# An antibody Fv against ribosomal protein uL23

The binder covers a largely nonpolar surface of large ribosomal subunit protein uL23 from Lentisphaerota, where the N-terminal segment, the end of a helix and the C-terminal tail come together.

Target sequence: MRSAFDIIIAPVVTEKCNALIAEQKYTFKVRTDAEKIEIGRAIEELFKVKVKSVNVLNYQGKAKRAGRSMKTGRRSDWKKAVVTLSEGSIEII

Starting Fv: VH: EVQLVESGGGLVQPGRSLRLSCTASGFDFSKYNMDWVRQAPGKGLEWVAEIWNKANNYHTEYAESVKGRFTISRDDSKSIVYLQMNSLRTEDTALYYCTRREQRFTSSGLLQRFDVWGKGTTVTVSS VL: DIQMTQSPSSVSASVGDRVTITCRASQSVYSNLNWYQQKPGKAPKLLIYKASNLQSGVPSRFSGSGSGTDFTLTISSLQPEDFASYFCQQVASSLYTFGGGTKVEME

A model of the two together, with the target as the first chain:
Amino acid sequence: MRSAFDIIIAPVVTEKCNALIAEQKYTFKVRTDAEKIEIGRAIEELFKVKVKSVNVLNYQGKAKRAGRSMKTGRRSDWKKAVVTLSEGSIEII
Amino acid sequence: EVQLVESGGGLVQPGRSLRLSCTASGFDFSKYNMDWVRQAPGKGLEWVAEIWNKANNYHTEYAESVKGRFTISRDDSKSIVYLQMNSLRTEDTALYYCTRREQRFTSSGLLQRFDVWGKGTTVTVSS
Amino acid sequence: DIQMTQSPSSVSASVGDRVTITCRASQSVYSNLNWYQQKPGKAPKLLIYKASNLQSGVPSRFSGSGSGTDFTLTISSLQPEDFASYFCQQVASSLYTFGGGTKVEME
Repeated sequence: MRSAFDIIIAPVVTEKCNALIAEQKYTFKVRTDAEKIEIGRAIEELFKVKVKSVNVLNYQGKAKRAGRSMKTGRRSDWKKAVVTLSEGSIEII
Repeated sequence: EVQLVESGGGLVQPGRSLRLSCTASGFDFSKYNMDWVRQAPGKGLEWVAEIWNKANNYHTEYAESVKGRFTISRDDSKSIVYLQMNSLRTEDTALYYCTRREQRFTSSGLLQRFDVWGKGTTVTVSS
Repeated sequence: DIQMTQSPSSVSASVGDRVTITCRASQSVYSNLNWYQQKPGKAPKLLIYKASNLQSGVPSRFSGSGSGTDFTLTISSLQPEDFASYFCQQVASSLYTFGGGTKVEME
């Protein structure tokens, strides 16, 4: 089992995500290969909370420009997790 | 000015109890996690116990060497963290530091750091 | 438990020397490693957090590097006030284990 610090990359801090905090919902950028159970355990370990559910969303990385060509590829795909807590809260500073 | 001031140390016999206090000032105590770290004479640093803030359910954890004997607690209304030490042993002799632990996300990811330390209070366990 | 091994246990050095201290973790802590300075009779002082970030108020002659299991604290040009003990600490998981320390003393 890999480290919780390896799975949870960063919070997603937007106006929409901040509104969800009132519903005990917290949004994180996570590793693309992380699954719901693993994400839930990581959040519980990192923040000492109880997770009710985890919903994940996959996003395709945006194309980036490198000189005159798009052929250098895309930015990395990324995964967003919306974690609903049954107990506790998470303060993101 | 941000400060942590420990008190309650002293000389006690093995098997007895002692309660340490740490008074915090100059910051919003309720938002921070708090820890005890000890240092035996001439030795290195040993983490002892943690207590998380209210948002994280006042979660506690202990070093194996003290689990079952020590209890960390806090009173946010007074900005005090406590360490109740029961069944003291000679190997518990140390300078006990109270320290503040910050946990937050940054552009480089999640960090934790022990950024504020008290001067410590000495506990001597001797027959 | 994640064990932290520091080396050397002590080093003798002169003002102006470059001093390098290493810290090895028994398993990966990623970048979750802090460095502290402790002068005799004083509390530890945070120098470096997250392996390489300088704490506010710490002189730029201090630097940290590494990730995973191997970490280095470097003092680029030792000053008289830098004779002290230095400790690494993992903060990747509960228990927050410290290394055994390195004493930097005057040659």

All structures and binding outcomes here are computed, not measured. Numbering runs sequentially along each chain, without an antibody scheme. Each trial modifies the parent, the best design so far.

## The flanking loops, CDR-L1 and CDR-H2

Trial 1 changes light-chain N to Q at position 32, where the asparagine rests against target F5. Is binding tighter or looser?

Prediction: Tighter, and this variant becomes the parent. The glutamine also rests on F5, while heavy-chain K31 loses its salt bridge to target E91. These contacts do not explain the gain.

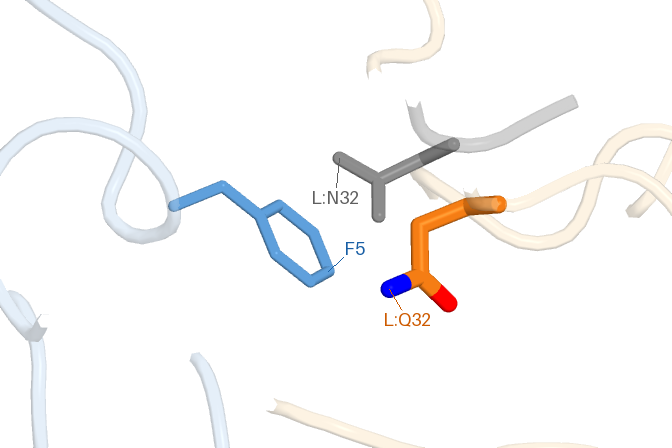
Light-chain N to Q at position 32 beside target F5, with the old side chain gray, the new one orange and the target blue. The close-ups each come from a single predicted structure, whose polar contacts are dashed; the text follows the consensus of the predictions, so the two can differ.

Trial 2 makes heavy-chain substitutions A to Y at position 55 and N to W at position 56. The alanine shares a backbone hydrogen bond with target S89, and the asparagine bonds to the backbone of target F47 and S89. Which binds more tightly, variant or parent?

Prediction: The parent, by far. The variant cannot be placed reliably on the target. Two large rings may crowd this close backbone approach, though either could be responsible.

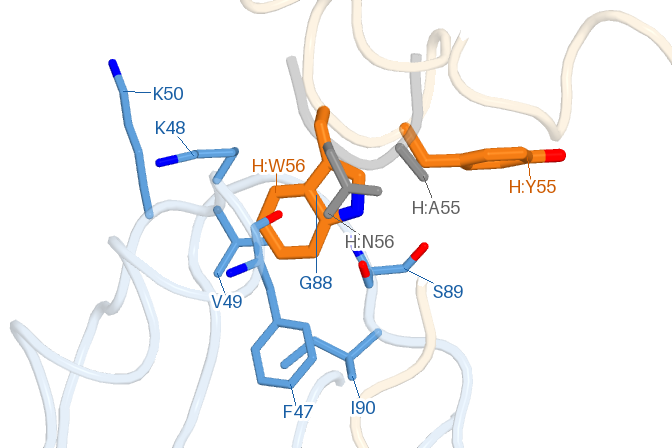
Heavy-chain A to Y at position 55 and N to W at position 56, overlaid on the parent's pose near target F47, K48 and S89.

Trial 3 pairs heavy-chain W to R at position 52 with light-chain Q to G at position 32. The tryptophan lies against target F47 and K48, the glutamine against F5. Does the binder stick better?

Prediction: No, binding stays roughly level, and the parent stays. The arginine hydrogen-bonds to the target L46 backbone but lies against the like-charged K48. The glycine hardly reaches F5, which light-chain A92 now contacts. Gains and losses may cancel.

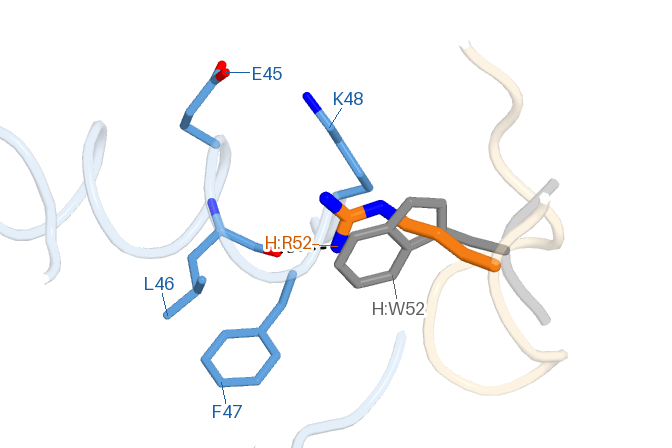
Heavy-chain W to R at position 52, with target L46, F47 and K48.

Trial 4 combines heavy-chain T to V at position 106 with light-chain Y to W at position 30. The threonine grazes target P11 and I93; the tyrosine covers target S3, F5 and D6 and hydrogen-bonds to D6. Does this help or hurt?

Prediction: Neither, so the parent stands. The valine meets I93, the tryptophan reproduces the tyrosine's contacts, and heavy-chain R104 gains a salt bridge to target E91. The added contacts bring no evident benefit.

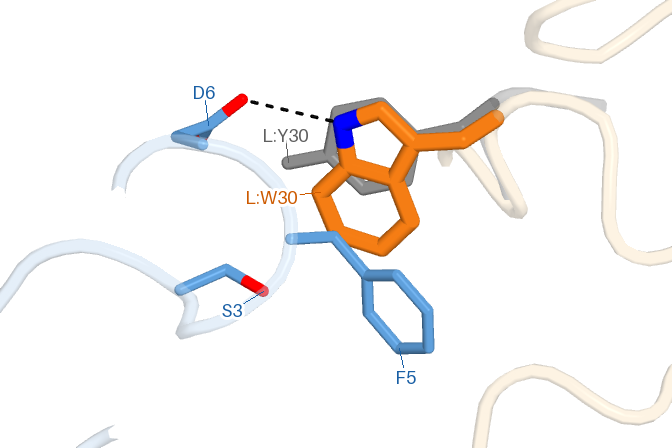
Light-chain Y to W at position 30, with target S3, F5 and D6.

Trial 5 brings heavy-chain N to E at position 57 and light-chain Q to W at position 32. The asparagine hydrogen-bonds to the target K48 backbone and touches E87; the glutamine sits on target F5. Good idea or bad for binding?

Prediction: Bad; binding drops sharply, and both are discarded. No dependable bound arrangement emerges. The glutamate may repel E87, or the tryptophan may be too large beside F5.

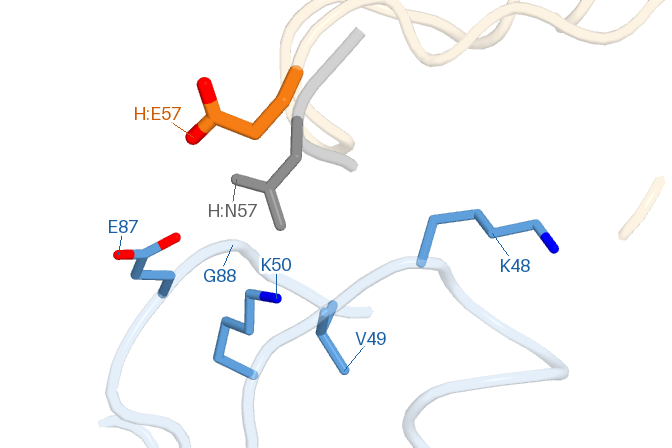
Heavy-chain N to E at position 57, with target K48 and E87.

## The heavy-chain loops around target F47

Trial 6 changes heavy-chain Q to H at position 103 and F to M at position 105. The glutamine only brushes target L46 and F47. The phenylalanine sits among target I8, A10, P11, F28 and F47, with backbone-to-backbone hydrogen bonds to E91 and I93. Tighter or looser?

Prediction: Tighter, and both carry forward. The histidine lies against F47 and hydrogen-bonds to the L46 backbone. The methionine trades I8 for target I92 and keeps the other contacts, while heavy-chain R104 forms a salt bridge with E91. A flexible side chain may suit this nonpolar patch, but the credit cannot be assigned to either substitution.

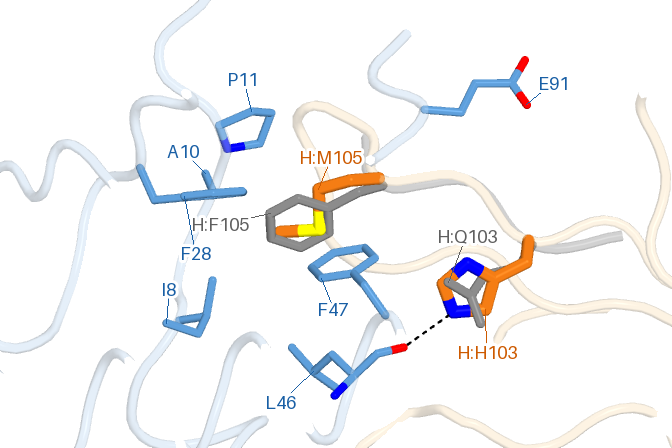
Heavy-chain Q to H at position 103 and F to M at position 105, with target P11, F28, L46 and F47.

Trial 7 changes heavy-chain M to F at position 105 and G to A at position 109. The methionine occupies the patch just described, and the glycine skims target I9. Which holds the target more tightly, variant or parent?

Prediction: The parent does. The phenylalanine regains target I8 but loses I92 and the backbone bond to E91, and the heavy-chain R104 salt bridge disappears. The alanine makes no lasting contact. This fits a preference for methionine, although replacing glycine could also strain the loop.

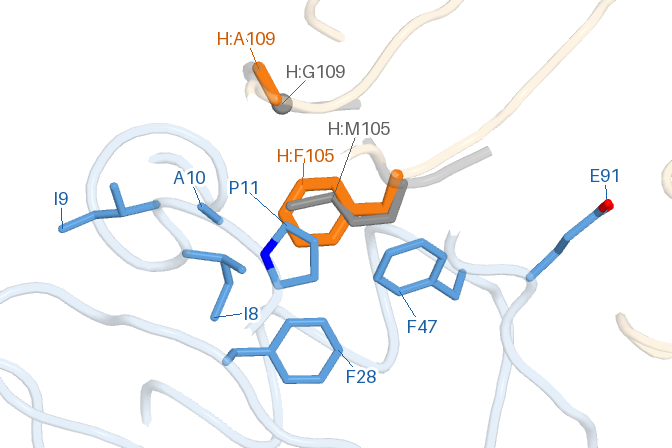
Heavy-chain M to F at position 105 and G to A at position 109, with target I8, I9, F47 and E91.

Trial 8 changes heavy-chain W to Q at position 52 and N to S at position 57. The tryptophan leans on target F47 and K48, the asparagine on E87. Would you expect better binding?

Prediction: No, it is far worse, and the parent remains. The glutamine reaches only K48, the serine hydrogen-bonds to E87, and heavy-chain M105 loses target I92. Lost bulk at position 52 may matter, since the longer arginine is tolerated in trial 3, but the serine could contribute.

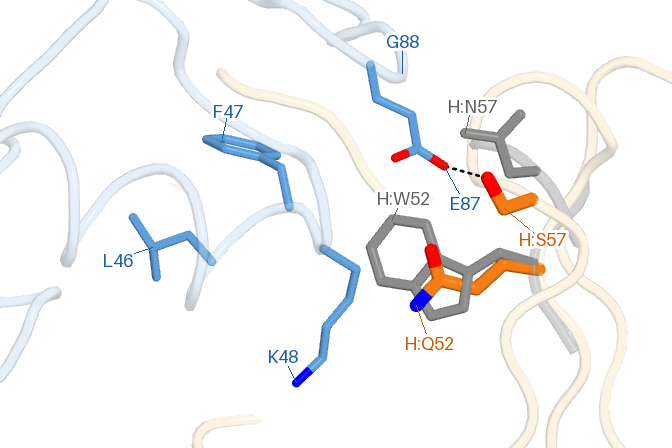
Heavy-chain W to Q at position 52 and N to S at position 57, with target F47, K48 and E87.

Trial 9 changes heavy-chain S to E at position 107, where the serine scarcely meets target A10 and P11. Does it help or hurt?

Prediction: Neither, and it is not kept. The glutamate stays just as peripheral, probably leaving its charge in water. Heavy-chain M105 again loses target I92, so that contact seems dispensable.

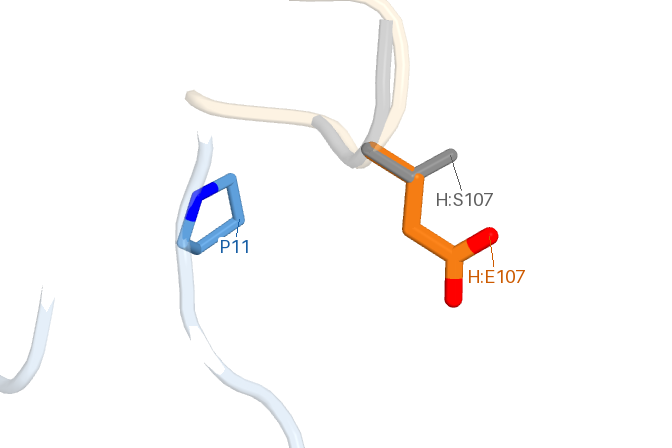
Heavy-chain S to E at position 107, with target P11.

Trial 10 combines heavy-chain W to Q at position 52 and M to L at position 105. The tryptophan contacts target F47 and K48; the methionine contacts A10, P11, F28, F47 and I92 and bonds to the tail's backbone. Good idea or bad?

Prediction: Bad; binding falls steeply, and the parent is retained. The model finds no convincing placement. Both variants with glutamine at position 52 fare badly, which casts suspicion on it, though branched leucine may also fit poorly.

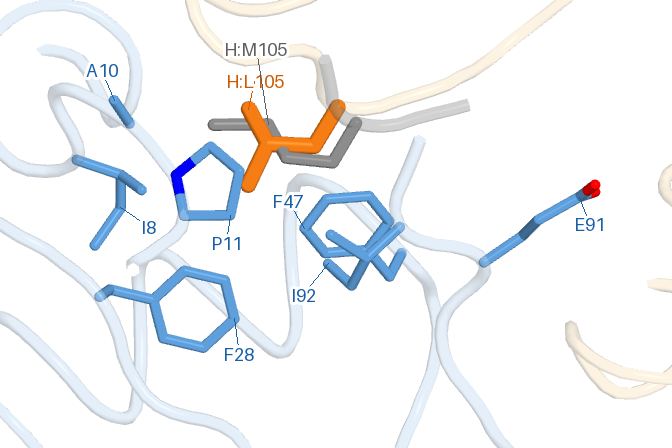
Heavy-chain M to L at position 105, with target A10, P11, F28, F47 and I92.

## The rim and the target's tail

Trial 11 pairs heavy-chain N to S at position 56 with light-chain Y to F at position 30. The asparagine bonds to the backbone of target F47 and S89; the tyrosine covers target S3, F5 and D6, bonding to D6. Which binds more tightly, variant or parent?

Prediction: Neither; they look equivalent, and the parent stays. The serine keeps the F47 bond and touches target K48, while the phenylalanine keeps the packing without the D6 bond. The ring probably matters more than its hydroxyl.

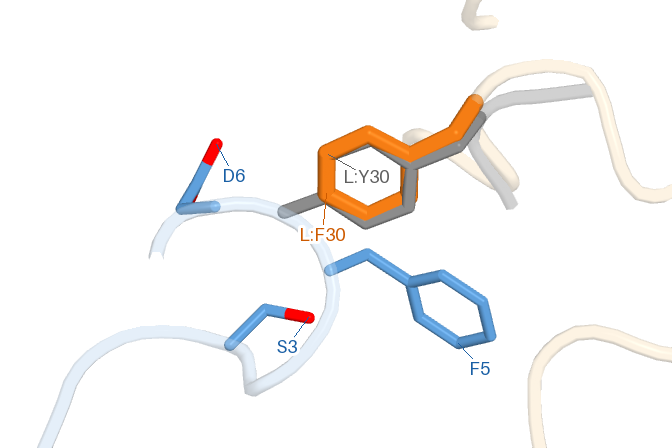
Light-chain Y to F at position 30, with target S3, F5 and D6.

Trial 12 makes heavy-chain D to T at position 28 and light-chain Q to A at position 55. Neither original residue consistently touches the target. Does the binder hold on better?

Prediction: No, binding is about the same, and neither is kept. The new residues also make no stable contact, which likely explains the indifference.

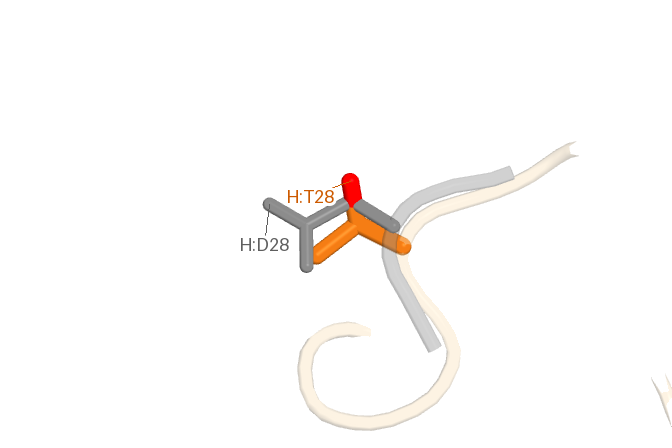
Heavy-chain D to T at position 28, with no target residue near enough to draw.

Trial 13 joins heavy-chain R to I at position 104 with light-chain Y to F at position 96. The arginine lies along target E91 and I93 and forms a salt bridge with E91; the tyrosine has no regular target contact. Help or hurt?

Prediction: It helps, giving a new parent. The isoleucine touches E91 and I93 without the salt bridge, the phenylalanine stays off the target, and heavy-chain M105 loses target F28. Nonpolar packing may suit the tail, but an indirect light-chain effect is also possible.

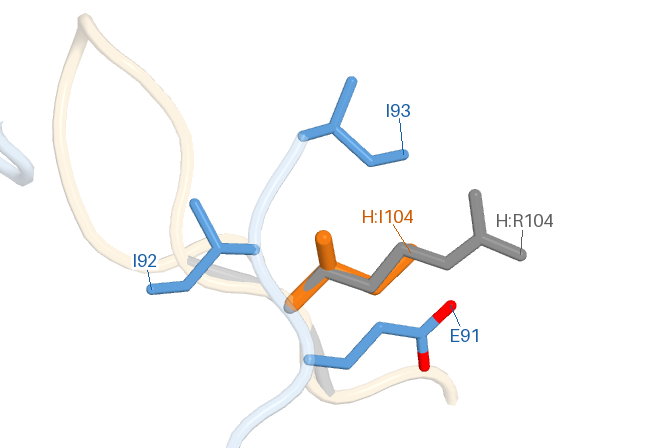
Heavy-chain R to I at position 104, with target E91, I92 and I93.

Trial 14 changes heavy-chain S to M at position 107, where the serine grazes target A10, P11 and I93. Good idea or bad?

Prediction: Neither, really; binding holds steady and the parent stands. The methionine reaches target P11 and V13, perhaps at a spot too exposed to repay ordering a long side chain.

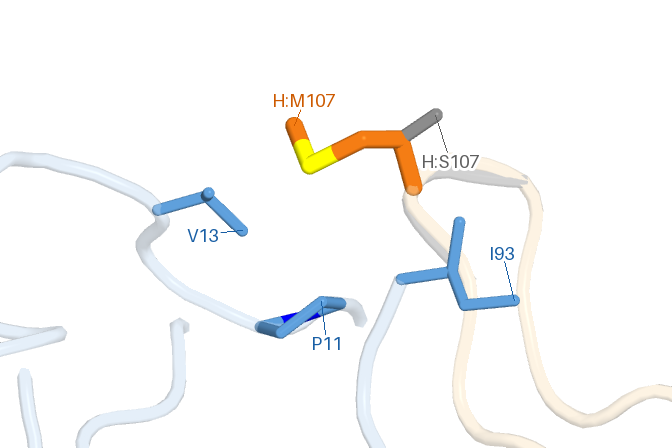
Heavy-chain S to M at position 107, with target P11, V13 and I93.

Trial 15 changes heavy-chain A to V at position 55. In this parent the alanine only brushes target G88 and S89. Tighter or looser?

Prediction: Neither, so alanine stays. The valine settles against both residues, but this small, polar stretch of loop probably offers little nonpolar surface to bury.

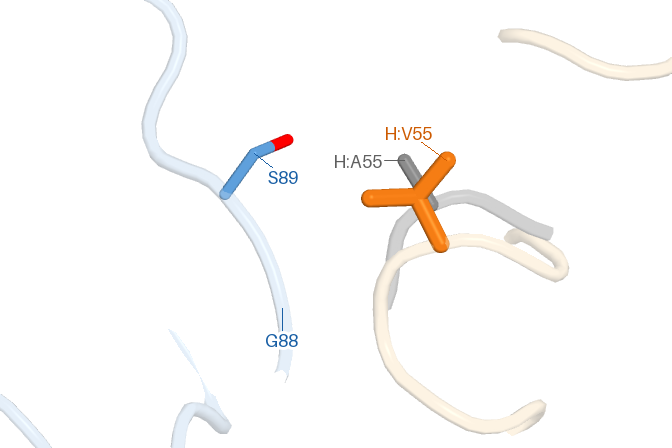
Heavy-chain A to V at position 55, with target G88 and S89.

Trial 16 changes light-chain Y to D at position 30 and A to F at position 92. The tyrosine covers target S3, F5 and D6 and bonds to D6; the alanine hardly reaches F5. Which binds more tightly, variant or parent?

Prediction: The parent. The aspartate keeps only a glancing contact with F5, while the phenylalanine lies against S3 and F5. The new ring may fail to offset losing the old one and putting a negative charge near D6.

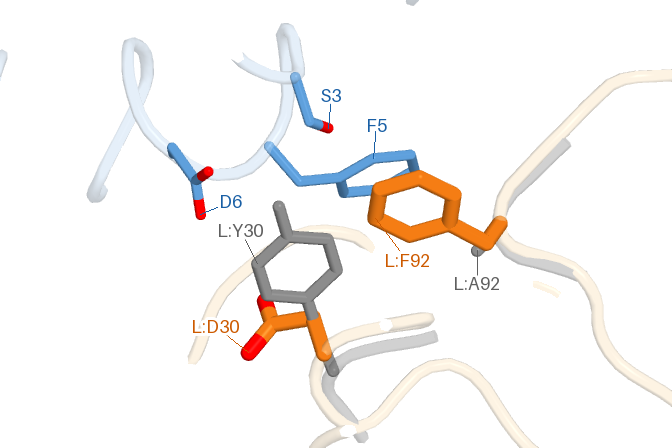
Light-chain Y to D at position 30 and A to F at position 92, with target S3, F5 and D6.

## The whole interface

The best design comes from trial 13. It has a confidently modelled interface and is predicted to bind far better than the start. Its new residues are heavy-chain H103, I104 and M105 and light-chain Q32 and F96.

Final Fv: VH: EVQLVESGGGLVQPGRSLRLSCTASGFDFSKYNMDWVRQAPGKGLEWVAEIWNKANNYHTEYAESVKGRFTISRDDSKSIVYLQMNSLRTEDTALYYCTRREHIMTSSGLLQRFDVWGKGTTVTVSS VL: DIQMTQSPSSVSASVGDRVTITCRASQSVYSQLNWYQQKPGKAPKLLIYKASNLQSGVPSRFSGSGSGTDFTLTISSLQPEDFASYFCQQVASSLFTFGGGTKVEME

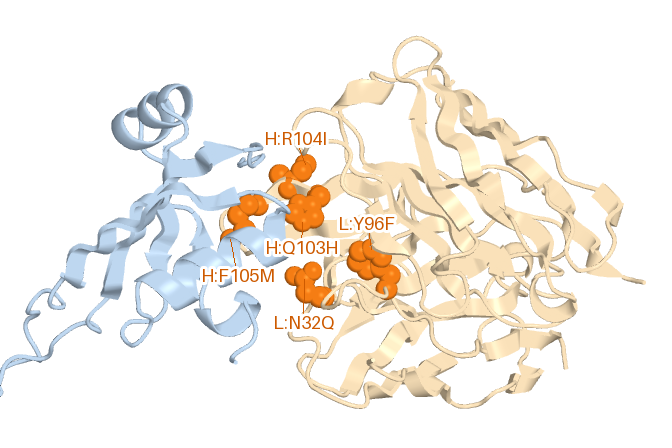
The final complex, with the target pale blue, the binder pale orange and side chains that differ from the start as orange spheres.

What does this target want? At the centre, the predictions favor heavy-chain H103, I104 and M105 as a set: a hydrogen-bonding ring beside target L46 and F47, a nonpolar side chain along the tail, and a flexible nonpolar one against A10, P11 and F47, its backbone paired with E91 and I93.

On the flanks, they favor a large side chain at heavy-chain position 52 and a small hydrogen-bonding one at 56. Around target F5, they favor an aromatic ring at light-chain position 30 and glutamine over asparagine at 32. Extra packing at heavy-chain positions 55 and 107 brings no predicted gain.

The warnings all come from paired substitutions, so each is tentative. The predictions favor avoiding large rings at heavy-chain positions 55 and 56 or light-chain position 32, glutamine at heavy-chain position 52, and acidic side chains facing target D6 or E87.